A phenylalanine on one of the target's helices was the most distinctive residue of this site, with antibody side chains gathered around its ring. The target was subunit IIA of a PTS lactose/cellobiose transporter from the Terrabacteria group, possibly just one domain of it. All structures and binding effects here were computed, and none was measured in a lab.

Target sequence: MTDEEMELTCFSLITAAGAAKSLYMQAAQEASNGNFDAAEKCIKDADEALIKGHAPHTEMIQKEAAGEHTPISILLVHAEDQMVSTETFKVMAQQAIALYRRIHALEAKLGEDGSPC

Starting antibody Fv: VH: DVQLQESGPSLVKPSQTLSLTCSVTGDSITSGYWSWIRKFPGNRLEYMGYVRFAGRTNYNPSLKSRISITRDTSKNQYYLDLNSVTTEDTATYYCANLLPGYWGQGTLVTVSA VL: DIVLTQSPATLSVTPGNSVSLSCRASQSIGIFLHWYQQKSHESPRLLIKYATIRESGIPSRFRGRGRGTRFRLSINSVETEDFGMYFCQQLDTPNMTFGGGTKLEIK

Folding the sequences together gives this model.
Amino acid sequence: MTDEEMELTCFSLITAAGAAKSLYMQAAQEASNGNFDAAEKCIKDADEALIKGHAPHTEMIQKEAAGEHTPISILLVHAEDQMVSTETFKVMAQQAIALYRRIHALEAKLGEDGSPC
Amino acid sequence: DVQLQESGPSLVKPSQTLSLTCSVTGDSITSGYWSWIRKFPGNRLEYMGYVRFAGRTNYNPSLKSRISITRDTSKNQYYLDLNSVTTEDTATYYCANLLPGYWGQGTLVTVSA
Amino acid sequence: DIVLTQSPATLSVTPGNSVSLSCRASQSIGIFLHWYQQKSHESPRLLIKYATIRESGIPSRFRGRGRGTRFRLSINSVETEDFGMYFCQQLDTPNMTFGGGTKLEIK
Repeated sequence: MTDEEMELTCFSLITAAGAAKSLYMQAAQEASNGNFDAAEKCIKDADEALIKGHAPHTEMIQKEAAGEHTPISILLVHAEDQMVSTETFKVMAQQAIALYRRIHALEAKLGEDGSPC
Repeated sequence: DVQLQESGPSLVKPSQTLSLTCSVTGDSITSGYWSWIRKFPGNRLEYMGYVRFAGRTNYNPSLKSRISITRDTSKNQYYLDLNSVTTEDTATYYCANLLPGYWGQGTLVTVSA
Repeated sequence: DIVLTQSPATLSVTPGNSVSLSCRASQSIGIFLHWYQQKSHESPRLLIKYATIRESGIPSRFRGRGRGTRFRLSINSVETEDFGMYFCQQLDTPNMTFGGGTKLEIK
């Protein structure tokens, strides 16, 4: 793998991770506003952004399985770290959606059950 | 808050080297991607290149023979050197972190005899 | 190089009306496109990241959409503070590029 190929591959992993993290955060924001269909779309779009970043990563894995070892560099380690950290953002976004669904459902009941004082 | 600030001469003579400094506060240049961009008269933007963590660089191919981007992590600064300038290099120069999209204020550099 | 073509070059609008700005990429860039606003004597301000996500503090009248090669920035009910230049930027490759810009001006 040339230096130029490594630079492109790692840039793609880093930007895919950045896009996914931003979309997972947007999903939480949409859920906080009660926009649950938009929140789930953001999760899907984040997952798709990660697939784009995985294509060159998948090629590296296939080469490793075939016996071609990818040189390790700080750039590659950083790119892998960014990709791994996106799973944490996904889990947190899914938990936020679940919590906001419960909060909005409870708020709707409080609005319906308004008591005369 | 991250802030970027360009500094350097506002006037450079043809055939000389244009040298600019970007001073960064609120973030460390030891990580991330740190870019130079220029805006020509007529509002055209041109990405010039970056220096990233570990000091590696990526340059716009059209500038590759003339450009050097370096850094000094102890000062939290990075630098642009553009060699052999002509009047066509007259532009407002920005430093920026384009991942995510923070820009300096820009500095106008005029190349004139 | 990935070429970004913005249209129209200039858009004249009366405040209160809505506009849509176009950015077209010479090859698919997925969602890896940012939109910037630049007013006179100011630096570019990030409006929309990754085609659709408003940056923190950006008014909801700004909306980005698109993927692949065709992208749009919509501004609903343009305000006088919105006049200026708008640029798209791709970050699909390390050799990032910008569109030629759209000038939004008062009619």

H: and L: mark the binder's heavy and light chains, each numbered sequentially, and unprefixed residues are the target's. That phenylalanine, Phe11, initially met H:Tyr33, H:Leu99, L:Pro94 and L:Met96. Each variant was built on and compared with the best design so far, the reference.

The first variant combined H:p.Tyr33Arg and H:p.Arg52Leu. H:Tyr33 had rested on Phe11 and Ile14, while H:Arg52 lay against Leu75 and salt-bridged Glu7. The predicted affinity trailed the reference's by far. No reliable pose emerged. Putting a charge against hydrophobic residues may have hurt, though the edits were not separated.

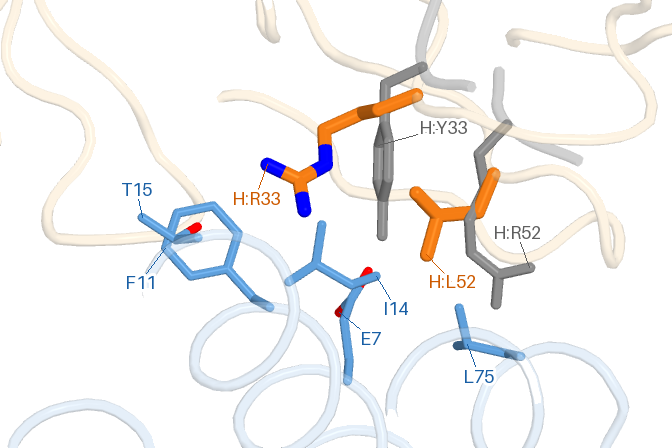
H:p.Tyr33Arg and H:p.Arg52Leu near Glu7, Phe11, Ile14 and Leu75, with old side chains gray, new ones orange and target residues blue. Only one of the repeated predictions is pictured each time, with dashes for its possible hydrogen bonds; the text counts only contacts that most of the models share.

Next came H:p.Tyr33His, L:p.Ile31Phe and L:p.Ile53Val. Besides the tyrosine on Phe11 and Ile14, these replaced L:Ile31, which grazed Ala19, Leu23 and Ala49, and L:Ile53, which covered Ser22 and Leu23. The predicted verdict was no real gain or loss, so the reference stayed. The histidine kept Phe11 but lost Ile14, the phenylalanine met Ala49, and the valine added Gln26. H:Tyr50 also reached Phe11, so gains and losses may have balanced.

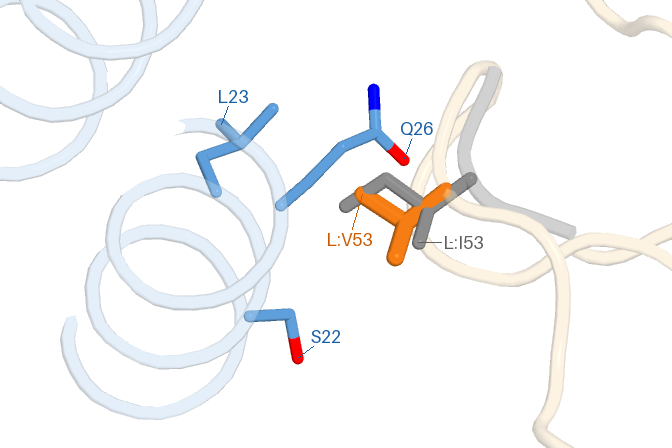
L:p.Ile53Val beside Ser22, Leu23 and Gln26.

H:p.Arg52Tyr and H:p.Arg56Tyr changed CDR-H2, where H:Arg52 held Glu7 and Leu75 and H:Arg56 had no lasting contact. The pair was predicted to make the binder more potent and became the reference. H:Tyr52 lay against Glu7 and Leu75 without the salt bridge, and H:Tyr56 brushed Ser73 and Leu75. Aromatic rings probably suited this partly hydrophobic patch better than two positive charges.

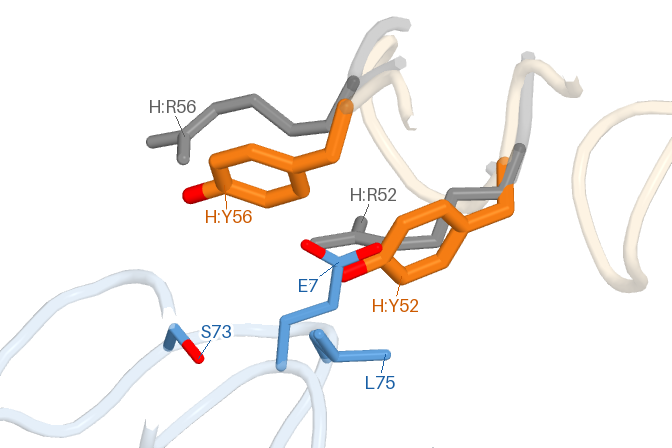
H:p.Arg52Tyr and H:p.Arg56Tyr with Glu7, Ser73 and Leu75.

L:p.Phe32Glu, L:p.Tyr50Ser and L:p.Thr93Ile followed. L:Phe32 had covered Thr15, Ala16, Ala19 and Lys52, L:Tyr50 had covered Gly18, Ala19 and Ser22, and L:Thr93 only skimmed Phe11. Computed affinity fell far below the reference's, with no dependable pose. Small residues leave a helix face open for rings to lie on, and removing both rings plausibly forfeited that fit.

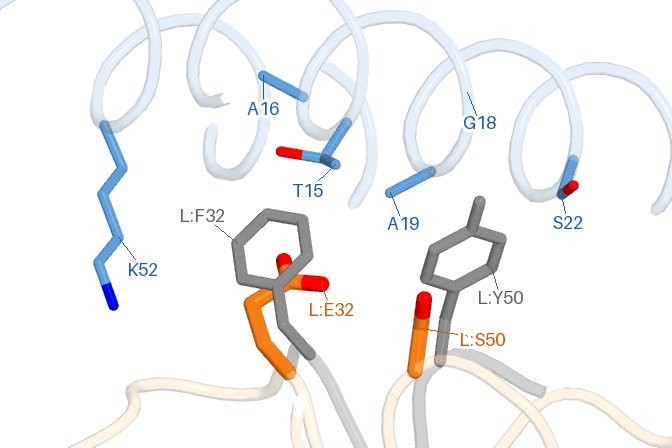
L:p.Phe32Glu and L:p.Tyr50Ser laid onto the earlier design's pose, near Thr15, Ala16, Gly18, Ala19, Ser22 and Lys52.

Another variant carried H:p.Asn58Tyr, L:p.Thr52Ser and L:p.Leu91Ile. H:Asn58 had hydrogen-bonded to Glu7, L:Thr52 had no steady partner, and L:Leu91 grazed Phe11 and Thr15. This was a keeper, predicted to bind better, and it became the reference. H:Tyr58 and L:Ser52 made no stable contact, while L:Ile91 added a faint touch on Lys52. Elsewhere H:Tyr52 gained His78, H:Tyr50 lost its hydrogen bond to Glu7, and H:Leu99 left Thr15. A small repositioning may have helped, but no single edit could be credited.

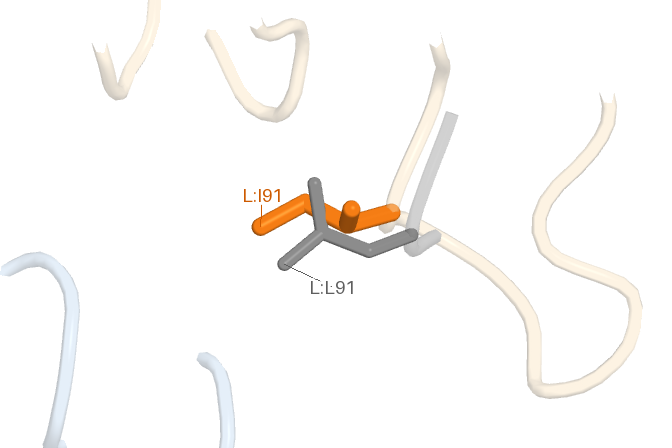
L:p.Leu91Ile, with no target residue close enough to draw.

H:p.Thr30Ser and H:p.Gly55Asp altered two loop residues that lacked steady target contact. They left the binder about equally potent in the prediction and were not retained. Neither replacement engaged the target, which probably explained the indifference.

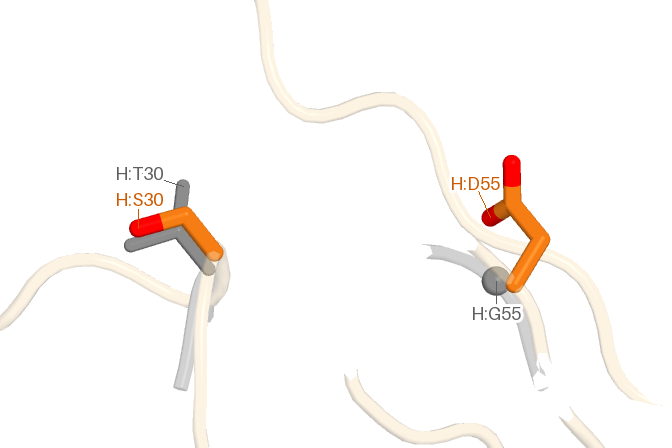
H:p.Thr30Ser and H:p.Gly55Asp, with no target residue within drawing range.

Then came H:p.Ala54Ile, L:p.Tyr50Pro and L:p.Thr93Val. H:Ala54 had brushed Ile74, L:Tyr50 lay over Gly18, Ala19 and Ser22, and L:Thr93 skimmed Phe11. Expected affinity lagged far behind the reference's. H:Ile54 settled onto Ile74 and L:Val93 still skimmed Phe11, but the proline only grazed Ala19 and Leu23, and L:Ile53 lost Ser22. Losing the flat ring seemed the likeliest cause.

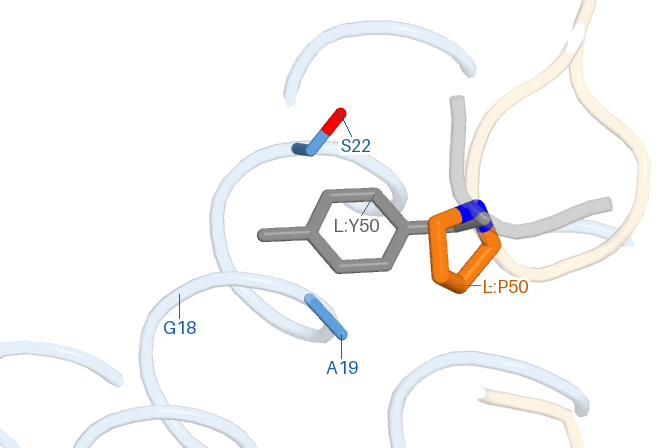
L:p.Tyr50Pro opposite Gly18, Ala19 and Ser22.

In CDR-L3, L:p.Ile91Gln and L:p.Met96Ile replaced a residue lightly touching Phe11, Thr15 and Lys52 and another pressed against Phe11. This variant was dropped, with weaker predicted binding. The glutamine only grazed Phe11 and Thr15, L:Ile96 lost Phe11, and L:Asp92 lost its backbone hydrogen bond to Lys52. The shorter, branched isoleucine probably lacked methionine's reach.

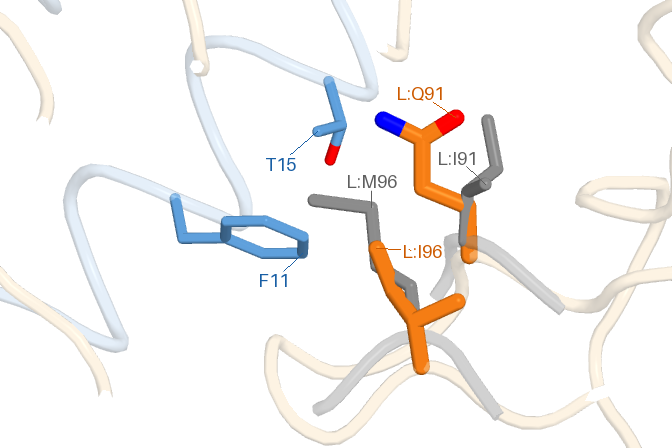
L:p.Ile91Gln and L:p.Met96Ile near Phe11 and Thr15.

H:p.Tyr50Phe, H:p.Tyr52Val and H:p.Phe53Tyr reworked CDR-H2. H:Tyr50 had touched Phe11, and H:Phe53 had touched Ile74 and His78. H:Tyr52 had spanned Ile14, Leu75 and His78, hydrogen-bonding to the histidine. The edits were predicted to leave the binder far less potent. Only a faint contact between H:Val52 and Leu75 remained at these positions. Valine was probably too short to span the patch, though either hydroxyl change could have contributed.

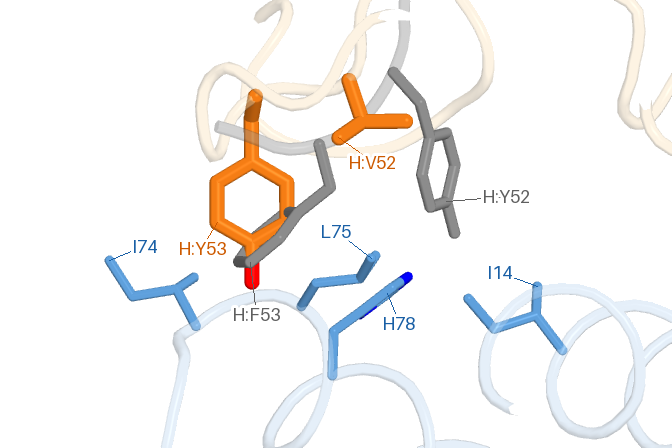
H:p.Tyr52Val and H:p.Phe53Tyr with Ile14, Ile74, Leu75 and His78.

H:p.Tyr50Arg, H:p.Phe53Arg and L:p.Ile31Val came next. The tyrosine had met Phe11, the phenylalanine Ile74 and His78, and the isoleucine, faintly, Ala19, Leu23 and Ala49. Modelled affinity trailed the reference's. H:Arg50 kept Phe11 and salt-bridged Glu7, H:Arg53 hydrogen-bonded to His78 but left Ile74, and L:Val31 grazed Leu23 and Asp45. H:Tyr56 gained Asp3 and Met6, and H:Tyr58 gained Leu8, but H:Tyr52 no longer lay against His78, nor L:Pro94 against Phe11. The new contacts apparently did not repay the lost packing.

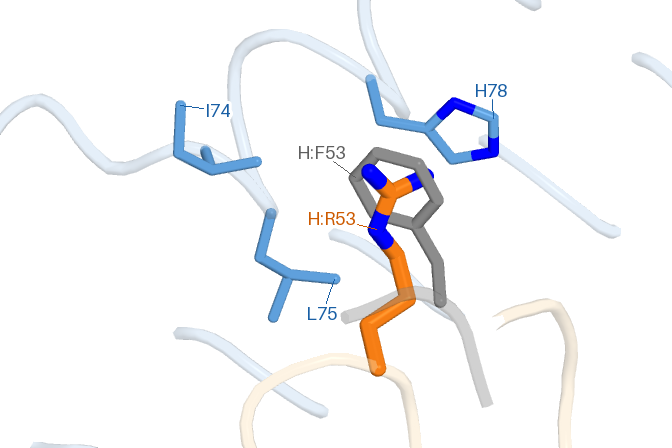
H:p.Phe53Arg beside Ile74, Leu75 and His78.

H:p.Gly55Asp returned with H:p.Pro100Asn, both at positions without a steady partner. Predicted binding showed neither gain nor loss, and the reference stood. The new side chains also stayed off the target, suggesting that both positions tolerated these polar residues.

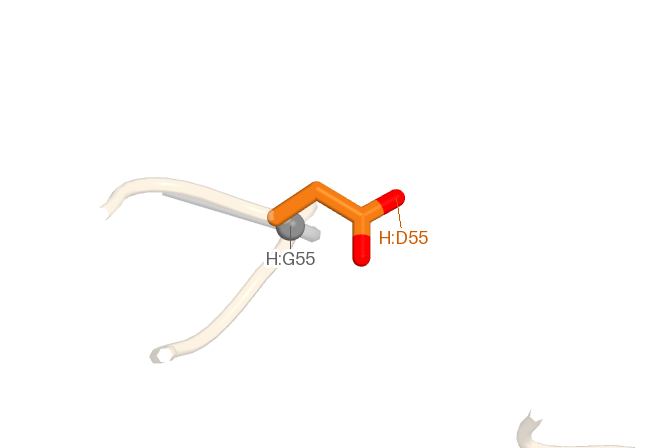
H:p.Gly55Asp, with no target residue near enough to show.

H:p.Tyr33Phe, L:p.Ile31Glu and L:p.Tyr50Asp were tried together. H:Tyr33 had rested on Phe11 and Ile14, L:Ile31 had grazed Ala19, Leu23 and Ala49, and L:Tyr50 had covered Gly18, Ala19 and Ser22. The computed result was a far less potent binder, with no trustworthy pose. Two acids facing an uncharged helix surface, one replacing a ring, looked more suspect than the lost hydroxyl at H:33.

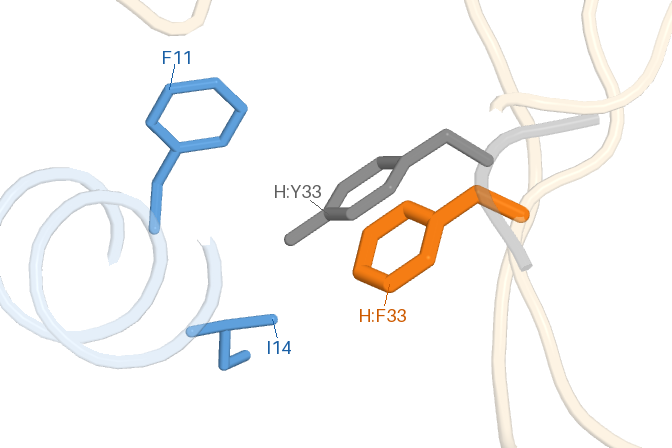
H:p.Tyr33Phe laid onto the earlier design's pose, near Phe11 and Ile14.

H:p.Leu99Glu, H:p.Pro100Asn and L:p.Ala51Ser changed residues that had no lasting target contact in the reference. Predicted affinity exceeded the reference's, and all three were carried forward. None of the replacements engaged the target either, so the contacts did not explain the gain.

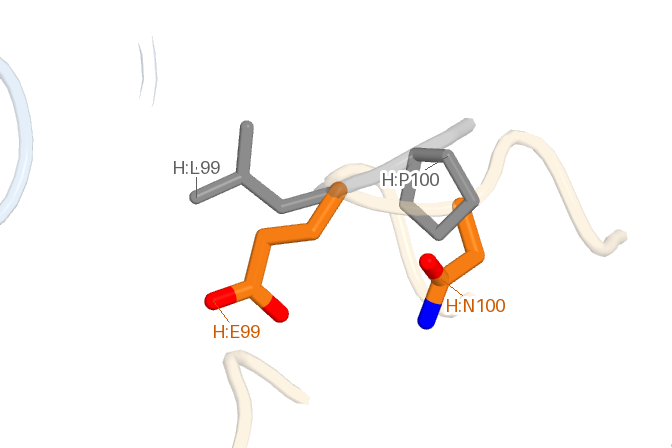
H:p.Leu99Glu and H:p.Pro100Asn, with no target residue close enough to draw.

H:p.Tyr56Lys came with the framework edit L:p.Lys49Arg. H:Tyr56 by then lay on Glu7 and Leu75, and L:Lys49 brushed Ser22. This one was dropped for poorer predicted binding. L:Arg49 brushed Ser22 as before, while H:Lys56 salt-bridged Glu7 but gave up Leu75. As in the earlier move away from arginine, a ring seemed worth more here than a positive charge.

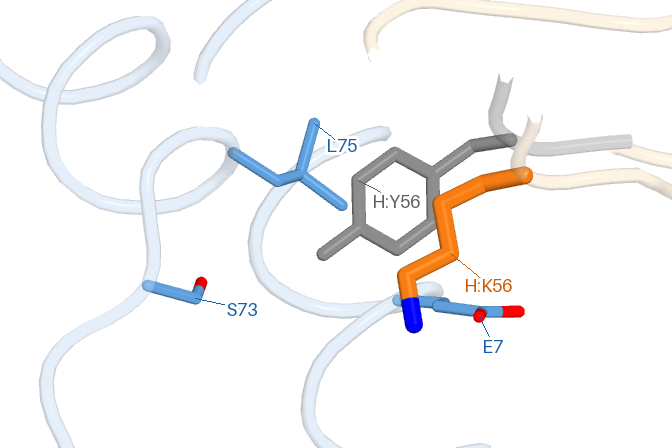
H:p.Tyr56Lys near Glu7, Ser73 and Leu75.

H:p.Tyr52Phe was combined with L:p.Ile91Tyr and L:p.Pro94Gly. H:Tyr52 had contacted Ile14, Leu75 and His78, L:Ile91 had skimmed Phe11 and Thr15, and L:Pro94 had sat on Leu8 and Phe11. Together the edits were predicted to make the binder far less potent. H:Phe52 kept only Leu75, lacking the hydroxyl to bond with His78. L:Tyr91 met Thr15, but the glycine scarcely reached Leu8 or Phe11, and L:Asp92 lost its backbone bond to Lys52. Both chains probably shared in the loss.

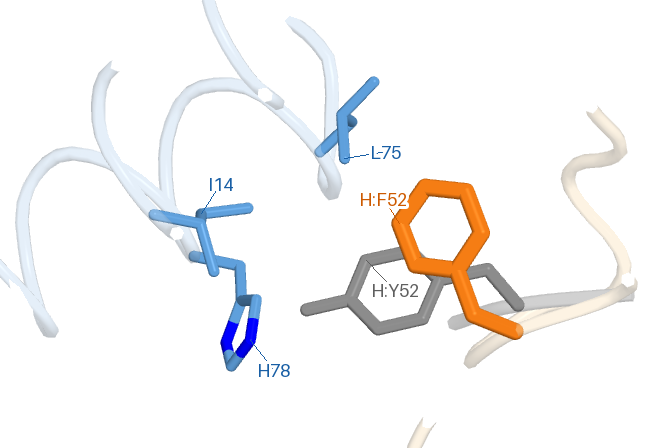
H:p.Tyr52Phe with Ile14, Leu75 and His78.

The best design overall carried H:p.Arg52Tyr, H:p.Arg56Tyr, H:p.Asn58Tyr, H:p.Leu99Glu, H:p.Pro100Asn, L:p.Ala51Ser, L:p.Thr52Ser and L:p.Leu91Ile. It was predicted to bind far better than the start, with a confidently modelled interface.

Its sequence: VH: DVQLQESGPSLVKPSQTLSLTCSVTGDSITSGYWSWIRKFPGNRLEYMGYVYFAGYTYYNPSLKSRISITRDTSKNQYYLDLNSVTTEDTATYYCANLENGYWGQGTLVTVSA VL: DIVLTQSPATLSVTPGNSVSLSCRASQSIGIFLHWYQQKSHESPRLLIKYSSIRESGIPSRFRGRGRGTRFRLSINSVETEDFGMYFCQQIDTPNMTFGGGTKLEIK

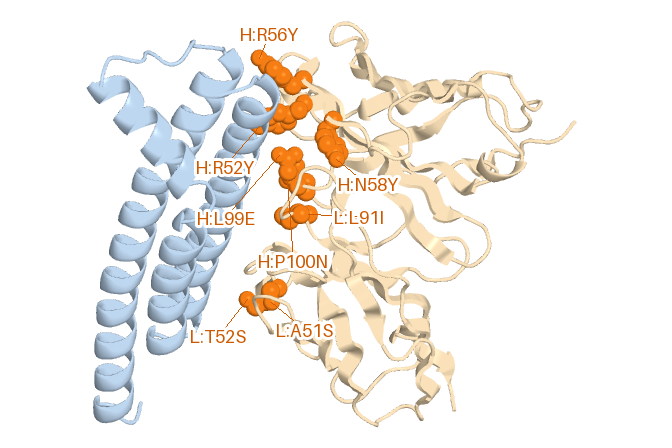
The whole final complex, with the target pale blue, the binder pale orange and side chains that differ from the start as orange spheres.

The predictions favored broad, mostly aromatic packing, although every edit was tested in company. On the heavy chain, that meant tyrosine at H:52 to cover Ile14 and Leu75 and hydrogen-bond to His78, phenylalanine at H:53 on Ile74 and His78, and tyrosine at H:56 across Glu7 and Leu75. Phe11 was best surrounded by a ring at H:33, proline at L:94 and methionine at L:96. The small residues from Thr15 to Ser22 suited the rings of L:Phe32 and L:Tyr50, with a branched hydrophobic residue at L:53 on Leu23.

Charge pairs persisted between L:Asp92 and Lys52, and between L:Arg67 and both Asp45 and Glu48, despite nearby Lys41, though neither binder residue was edited. The predictions argued against trading rings for salt bridges to Glu7, putting acids against the Ala19 face, and shortening the side chains at H:52, L:50, L:94 or L:96.